Shaping a minibinder against a Lactiplantibacillus plantarum LysM protein

The starting design is a 91-residue minibinder that lays three strands and several loops against a LysM peptidoglycan-binding domain-containing protein from Lactiplantibacillus plantarum. All structures and binding outcomes here come from computation, and none has been measured experimentally.

Target sequence: MGMSEIRNTVGYCYIFKTIVKVRTAPSTSADVIAVLSAGEMVNTDQAIIQNGYRWVRQPRSGSYGYLATGPASNTLEYVETSASHAYYEVVSGDSWWPIAQNNGLSMYALASQNGKSIYSTIYPGTKLIINHR

Starting binder: MLSEKEAKKIFKKAIKKLVKKGLLDKSKLKDEKVFENENYNKNPEDKKKGRFFLQIKNGDKPPIVLLLSDDGKQVALSEGEGEKPYILNLD

Computed backbone of the complex, before any changes:
Amino acid sequence: MGMSEIRNTVGYCYIFKTIVKVRTAPSTSADVIAVLSAGEMVNTDQAIIQNGYRWVRQPRSGSYGYLATGPASNTLEYVETSASHAYYEVVSGDSWWPIAQNNGLSMYALASQNGKSIYSTIYPGTKLIINHR
Amino acid sequence: MLSEKEAKKIFKKAIKKLVKKGLLDKSKLKDEKVFENENYNKNPEDKKKGRFFLQIKNGDKPPIVLLLSDDGKQVALSEGEGEKPYILNLD
Repeated sequence: MGMSEIRNTVGYCYIFKTIVKVRTAPSTSADVIAVLSAGEMVNTDQAIIQNGYRWVRQPRSGSYGYLATGPASNTLEYVETSASHAYYEVVSGDSWWPIAQNNGLSMYALASQNGKSIYSTIYPGTKLIINHR
Repeated sequence: MLSEKEAKKIFKKAIKKLVKKGLLDKSKLKDEKVFENENYNKNPEDKKKGRFFLQIKNGDKPPIVLLLSDDGKQVALSEGEGEKPYILNLD
């Protein structure tokens, strides 16, 4: 029995590499309510790991949609990544959220693309990849 | 623009072709239901979306989805997450 991890992703957009199903729950067995094209941007408010997948939750009129961004094992990525890198050097007093906001990223995207979670300590002098994903 | 009734006819044709190609198992086609895609026409410039999709129960496996192009000439078959769909040309 897996315990759900729920993370706030308000302000974060995901771009999917191929068509993606919007589901009624964070499960591949859940009903599909919409099908999106590759390249569509998806605004989200939560990320959750459940039922073997990483999910993002999309607010919809009177409901929510769940979209899988990859397997929980992190062996595959269903959302776009960039091959080029731009860097930001962390200074004293920085934290994930303000750095991400200043660079047009969600703090989850910023942490993830640097191989970390939002609960990781960031130290002054660390160079973070700030490419948009 | 296709009506729901027209889309249902096209999906029936598509299913027959996909079964013949071995891409669908006829014995597991249960609870087929056509849906209007909730994202359709949200932004007119996003005309890449199909208006209708078919959802098919697949036993204990994830539902199978067929997405119909707006011109009625292509169907995208998707059975899983993160995989490129199989594109069936109907013309």

The binder's Phe53 lies across the target's Val32 to Val35, with Asn37 and Gln55 hydrogen bonding to the backbone of that stretch. Binder residues Glu38, Lys49, Lys57 and Glu81 form salt bridges with the target's Arg60, Glu40, Asp31 and Arg23, respectively. Each candidate mutates the baseline, the best binder so far.

The first candidate combines N37I, Q55V, S78W and E81F, and predicted affinity is much lower. All four original side chains make polar contacts, including Ser78's hydrogen bond to the target's Lys21, and all become hydrophobic. Losing those anchors is a plausible cause, but the modelled pose is too uncertain to interpret.

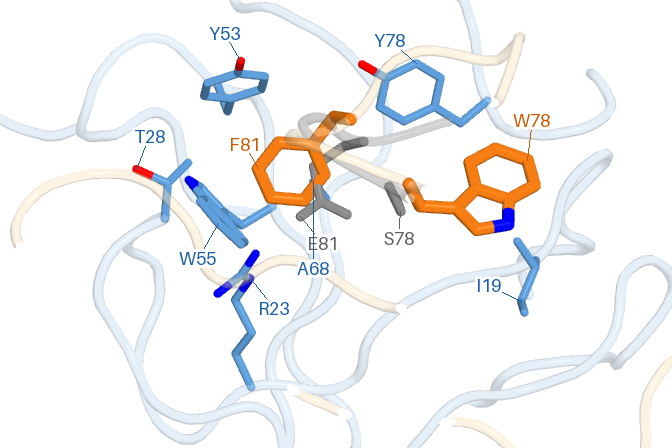
E81F and S78W near target Arg23, Tyr53 and Tyr78, with old side chains gray, new ones orange and target residues blue. Dashes in these pictures mark polar contacts in a single prediction; the text goes by what most predictions agree on, which may be fewer bonds.

F53L with P63V is predicted to strengthen binding greatly. Leu53, on the second strand, covers only the target's Ala34 and Val35, while the binder's Phe35 takes over Val32 and Ile33. Val63 stays against target Ser29 and adds a backbone hydrogen bond with Thr28, perhaps because valine has the amide hydrogen proline lacks. Either mutation could be responsible, and both enter the baseline.

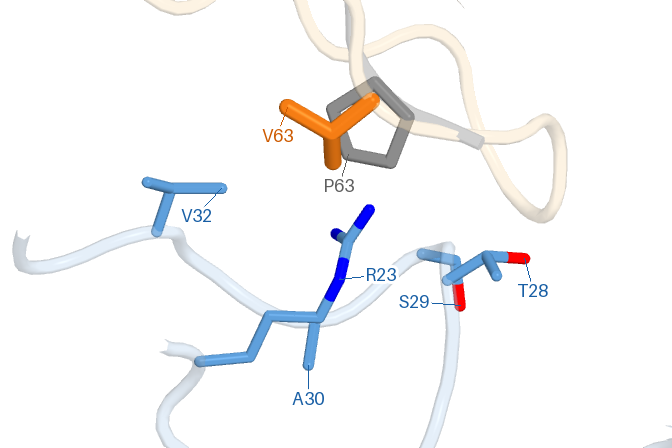
P63V near target Thr28 and Ser29, with the old binder laid onto the new pose.

With P62T and G82F, the modelled interface deteriorates. Phe82 reaches a broad target patch including Tyr53, Pro71 and Tyr78, but Thr62 mostly lets go of target Thr28, and the binder's Lys57 loses its salt bridge. The added surface apparently does not compensate.

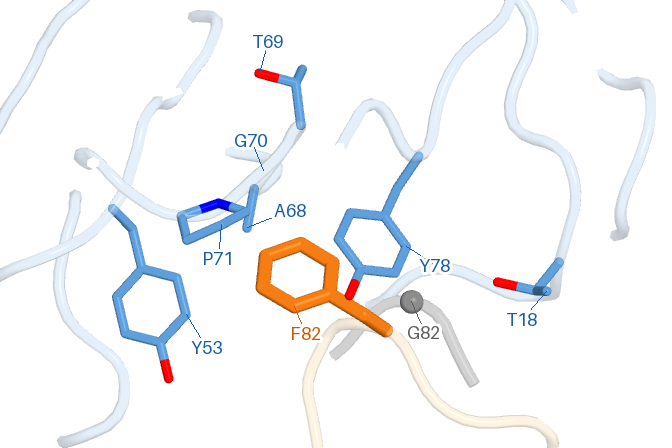
G82F beside target Tyr53, Pro71 and Tyr78.

N37Y plus E45I ranks lower. Tyrosine gives up Asn37's hydrogen bond to the target's Val35 backbone and only grazes the surface, while Ile45 drops a hydrogen bond to target Ser106. The binder's Asn39 also loses its bond to target Arg60, suggesting that this loop depends on small polar side chains.

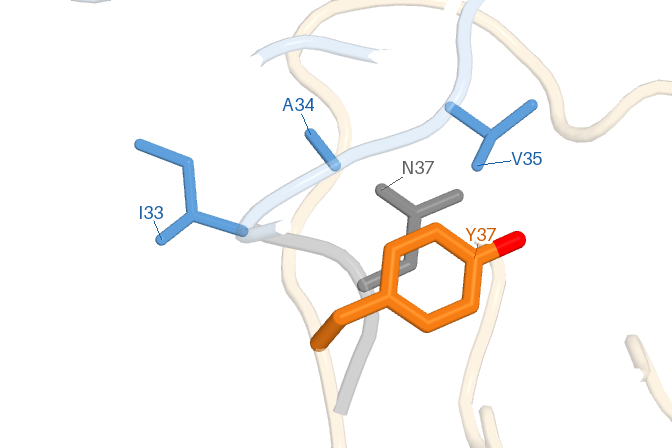
N37Y beside target Ile33, Ala34 and Val35.

Next come K48T and V63W, which are predicted to impair binding. Position 48 stays marginal. Trp63 keeps the backbone bond and spreads onto the target's Ala30 and Asp31, and Asp31 trades the binder's Lys57 for Lys33 as its partner. The large ring may disturb an edge that already fits.

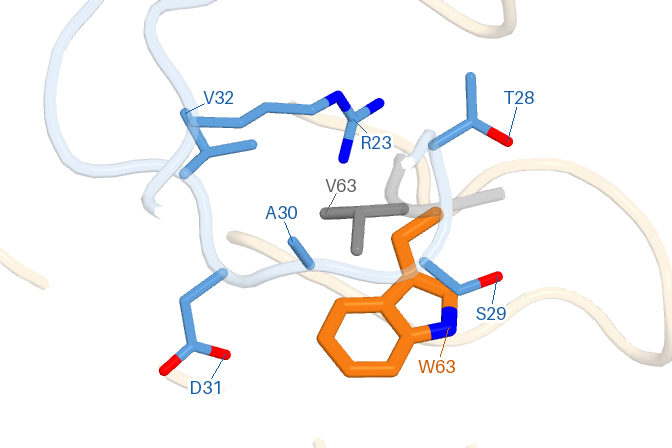
V63W along target Thr28 to Val32.

Predicted affinity is far lower with D46E and P85I. Glu46 escapes the like-charge approach of Asp46 to the target's Glu40, and Ile85 meets target Ile19 as proline does. The binder's Glu81 loses a salt bridge that it makes to target Lys21 in the baseline, but the contacts hardly explain so large a drop.

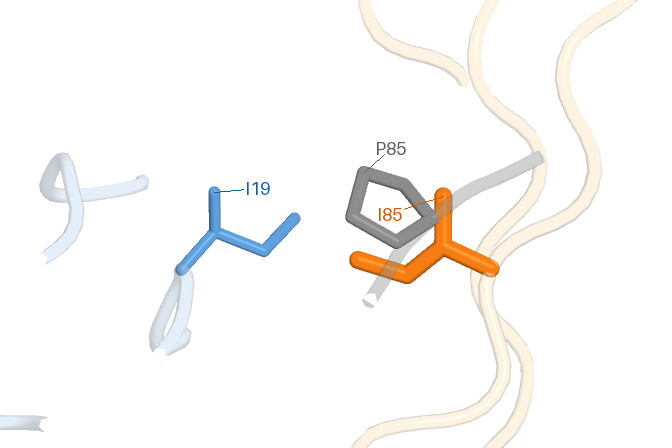
P85I against target Ile19.

K48T returns alongside G82Q, and the pair ranks lower. Thr48 now hydrogen bonds to the target's Glu40, while Gln82 finds no lasting partner. The binder's Lys49 and Glu81 lose salt bridges to target Glu40 and Lys21, which may outweigh the new bonds.

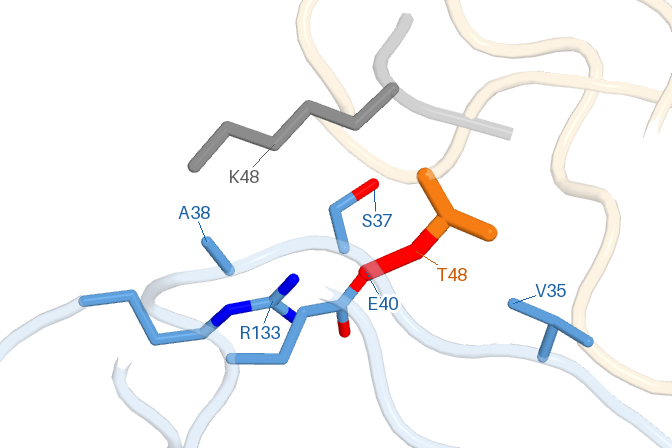
K48T near target Ser37 and Glu40.

K49Q and G59V together are predicted to weaken binding. Gln49 exchanges the salt bridge with target Glu40 for contact with Val35 to Ser37, including a hydrogen bond. Val59 contributes no stable contact, so the cost could be the lost charge or a loop that needs glycine's flexibility.

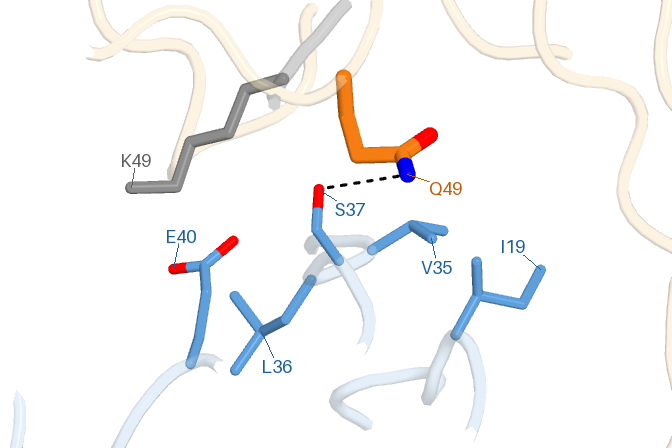
K49Q near target Val35, Leu36, Ser37 and Glu40.

The modelled interface deteriorates sharply with E38D and V65D. Asp38 keeps its backbone bond to target Ile33 and its salt bridge to Arg60, though it no longer rests against Ile33. Asp65, on the third strand, pairs with target Lys21 as the binder's Glu81 loses that partner. It also puts a charge against the target's hydrophobic Val32, which is probably costly.

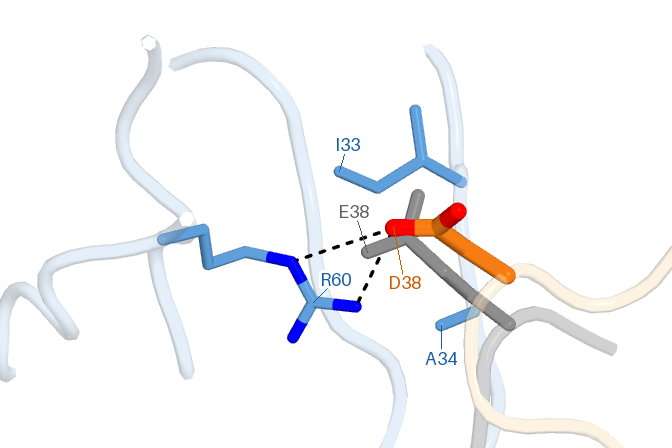
E38D between target Ile33 and Arg60.

Paired instead with E45D, E38D leaves predicted affinity about the same. Asp38 behaves as before, and Asp45 loses the hydrogen bond to target Ser106. That bond seems dispensable, and the comparison points to V65D as the main problem in the previous candidate.

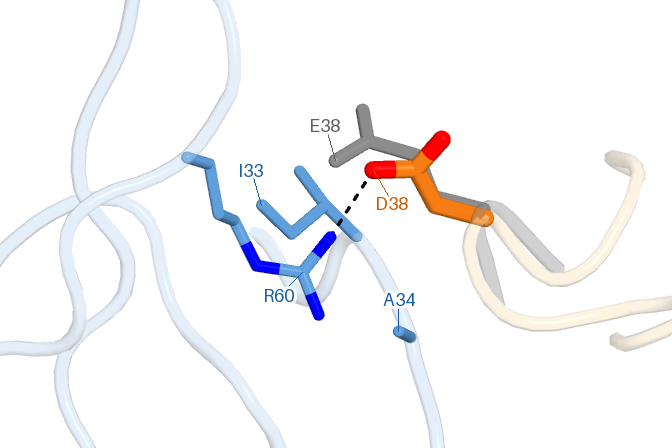
E38D near target Ile33, Ala34 and Arg60.

E79I with G82D ranks level with the baseline. Both loop positions are peripheral before and after, and the binder's Gly80 switches its backbone bond from target Lys21 to Arg23. The baseline is retained.

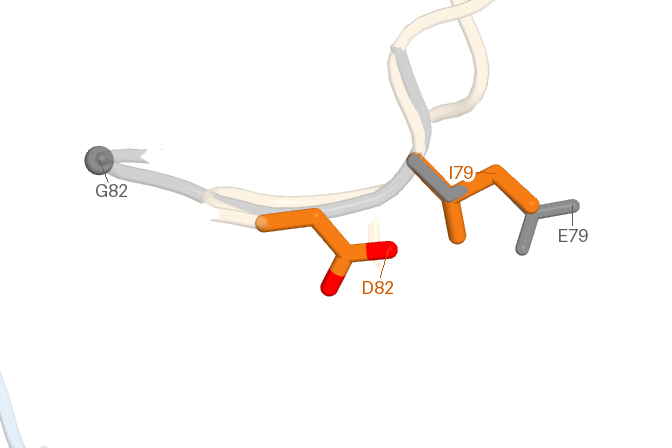
G82D and E79I, with the old binder laid onto the new pose and no target residue close enough to draw.

K57I and P62Y bring no appreciable change in predicted binding. Ile57 forfeits the salt bridge to target Asp31, while Tyr62 maintains contact with Thr28. New backbone bonds from the binder's Lys61 and Val63 to target Ser29 and Arg23 may offset the loss.

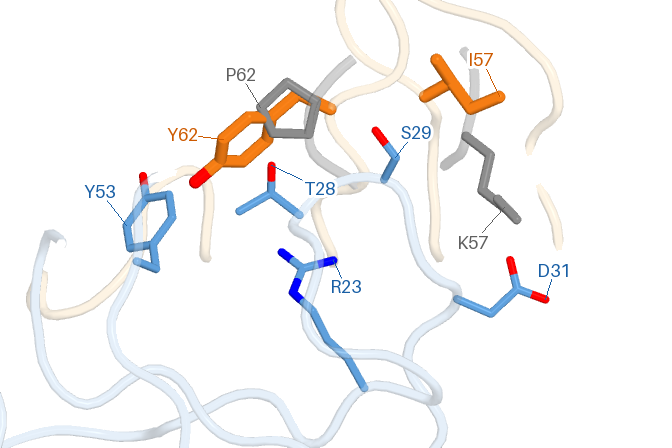
P62Y and K57I near target Thr28 and Asp31.

For K57R with G80F, the ranking again holds steady. Arg57 preserves the bridge to target Asp31 and adds a hydrogen bond to the Ser29 backbone. Phe80 loses glycine's backbone bond to target Lys21, but the binder's Ser78 supplies one, an apparently even exchange.

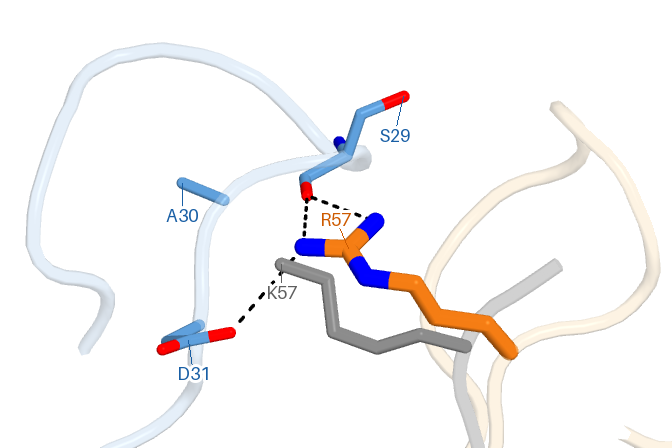
R57, from K57R, beside target Ser29, Ala30 and Asp31.

Predicted affinity is lower for E38Y with D60I. Tyr38 abandons both the backbone bond to target Ile33 and the salt bridge to Arg60, while position 60 of the binder goes from a faint contact to none. The lost anchoring at 38 is the likelier cause.

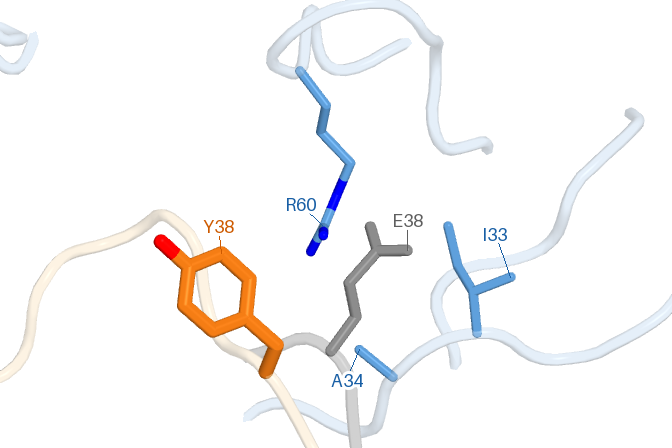
E38Y near target Ile33, Ala34 and Arg60.

The combination of E38Q, Y40E, K61E and E81D is predicted to improve binding. Gln38 keeps its hold on target Ile33 and replaces the Arg60 salt bridge with a backbone hydrogen bond. The binder's Glu40 engages target Arg60 and the Ser61 backbone, where tyrosine made no stable contact. Nearby, the binder's Asn41 gains bonds to target Met41 and Gln58, and Asn39 turns from Arg60 to the target's Glu40, which loses Lys49.

Glu61 remains peripheral. Asp81 gives up target Lys21 and Tyr53 but keeps Arg23 and adds a backbone bond to Tyr78. The richer polar network may explain the gain, though no mutation is isolated, and all four join the baseline.

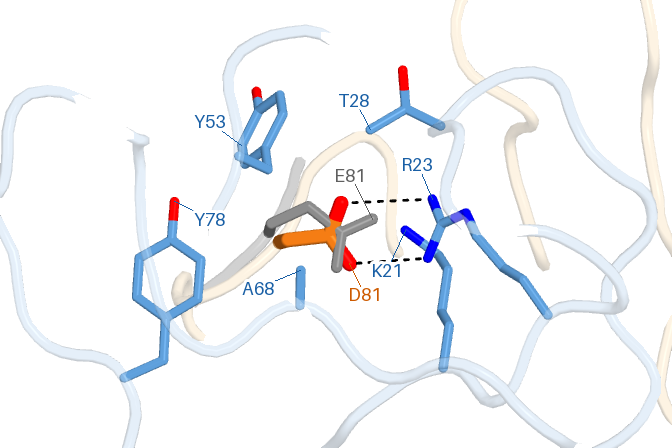
E81D among target Lys21, Arg23, Ala68 and Tyr78.

G82Y with E83Y ranks far lower. Both tyrosines only skim the target, while the binder's Asp81 loses target Ala68 and Val63 loses Val32. Two bulky rings may distort the loop, but these modest changes leave the size of the drop unexplained.

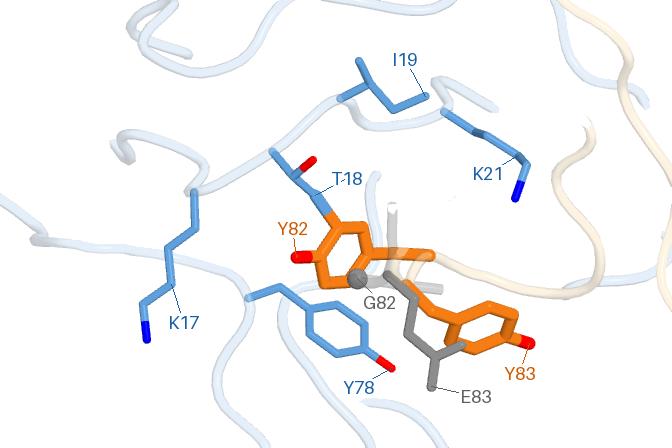
E83Y and G82Y near target Thr18, Lys21 and Tyr78.

The best design overall carries E38Q, Y40E, F53L, K61E, P63V and E81D. It ranks far higher than the start, with a confidently modelled interface.

Final binder: MLSEKEAKKIFKKAIKKLVKKGLLDKSKLKDEKVFENQNENKNPEDKKKGRFLLQIKNGDEPVIVLLLSDDGKQVALSEGDGEKPYILNLD

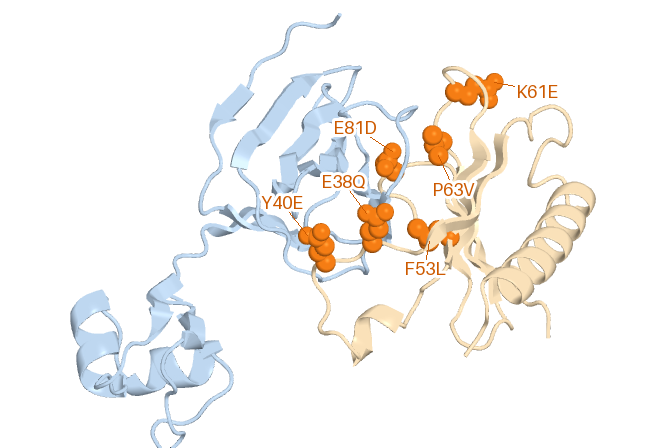
The final complex, with the target pale blue, the binder pale orange and side chains that differ from the start as orange spheres.

The predictions favor hydrophobic cover for the target's Val32 to Val35, supplied by the binder's Phe35, Leu53, Val63 and Val65, with hydrogen bonds to exposed target backbone from Asn37, Gln38, Gln55 and Val63. They favor a polar loop at binder positions 37 to 41, facing target Gln58, Arg60 and Ser61, and an acid at 81 for target Arg23. Lysine or arginine at 57 suits target Asp31, although that bridge appears replaceable, and Pro85 remains the preferred cover for target Ile19.

Since mutations were always combined, the cautions are inferences. The predictions argue against a charge at binder position 65 and against aromatic rings at 37, 38, 63 or 82. On this surface, extra bulk seems to offer less than well-placed polar groups around a compact hydrophobic patch.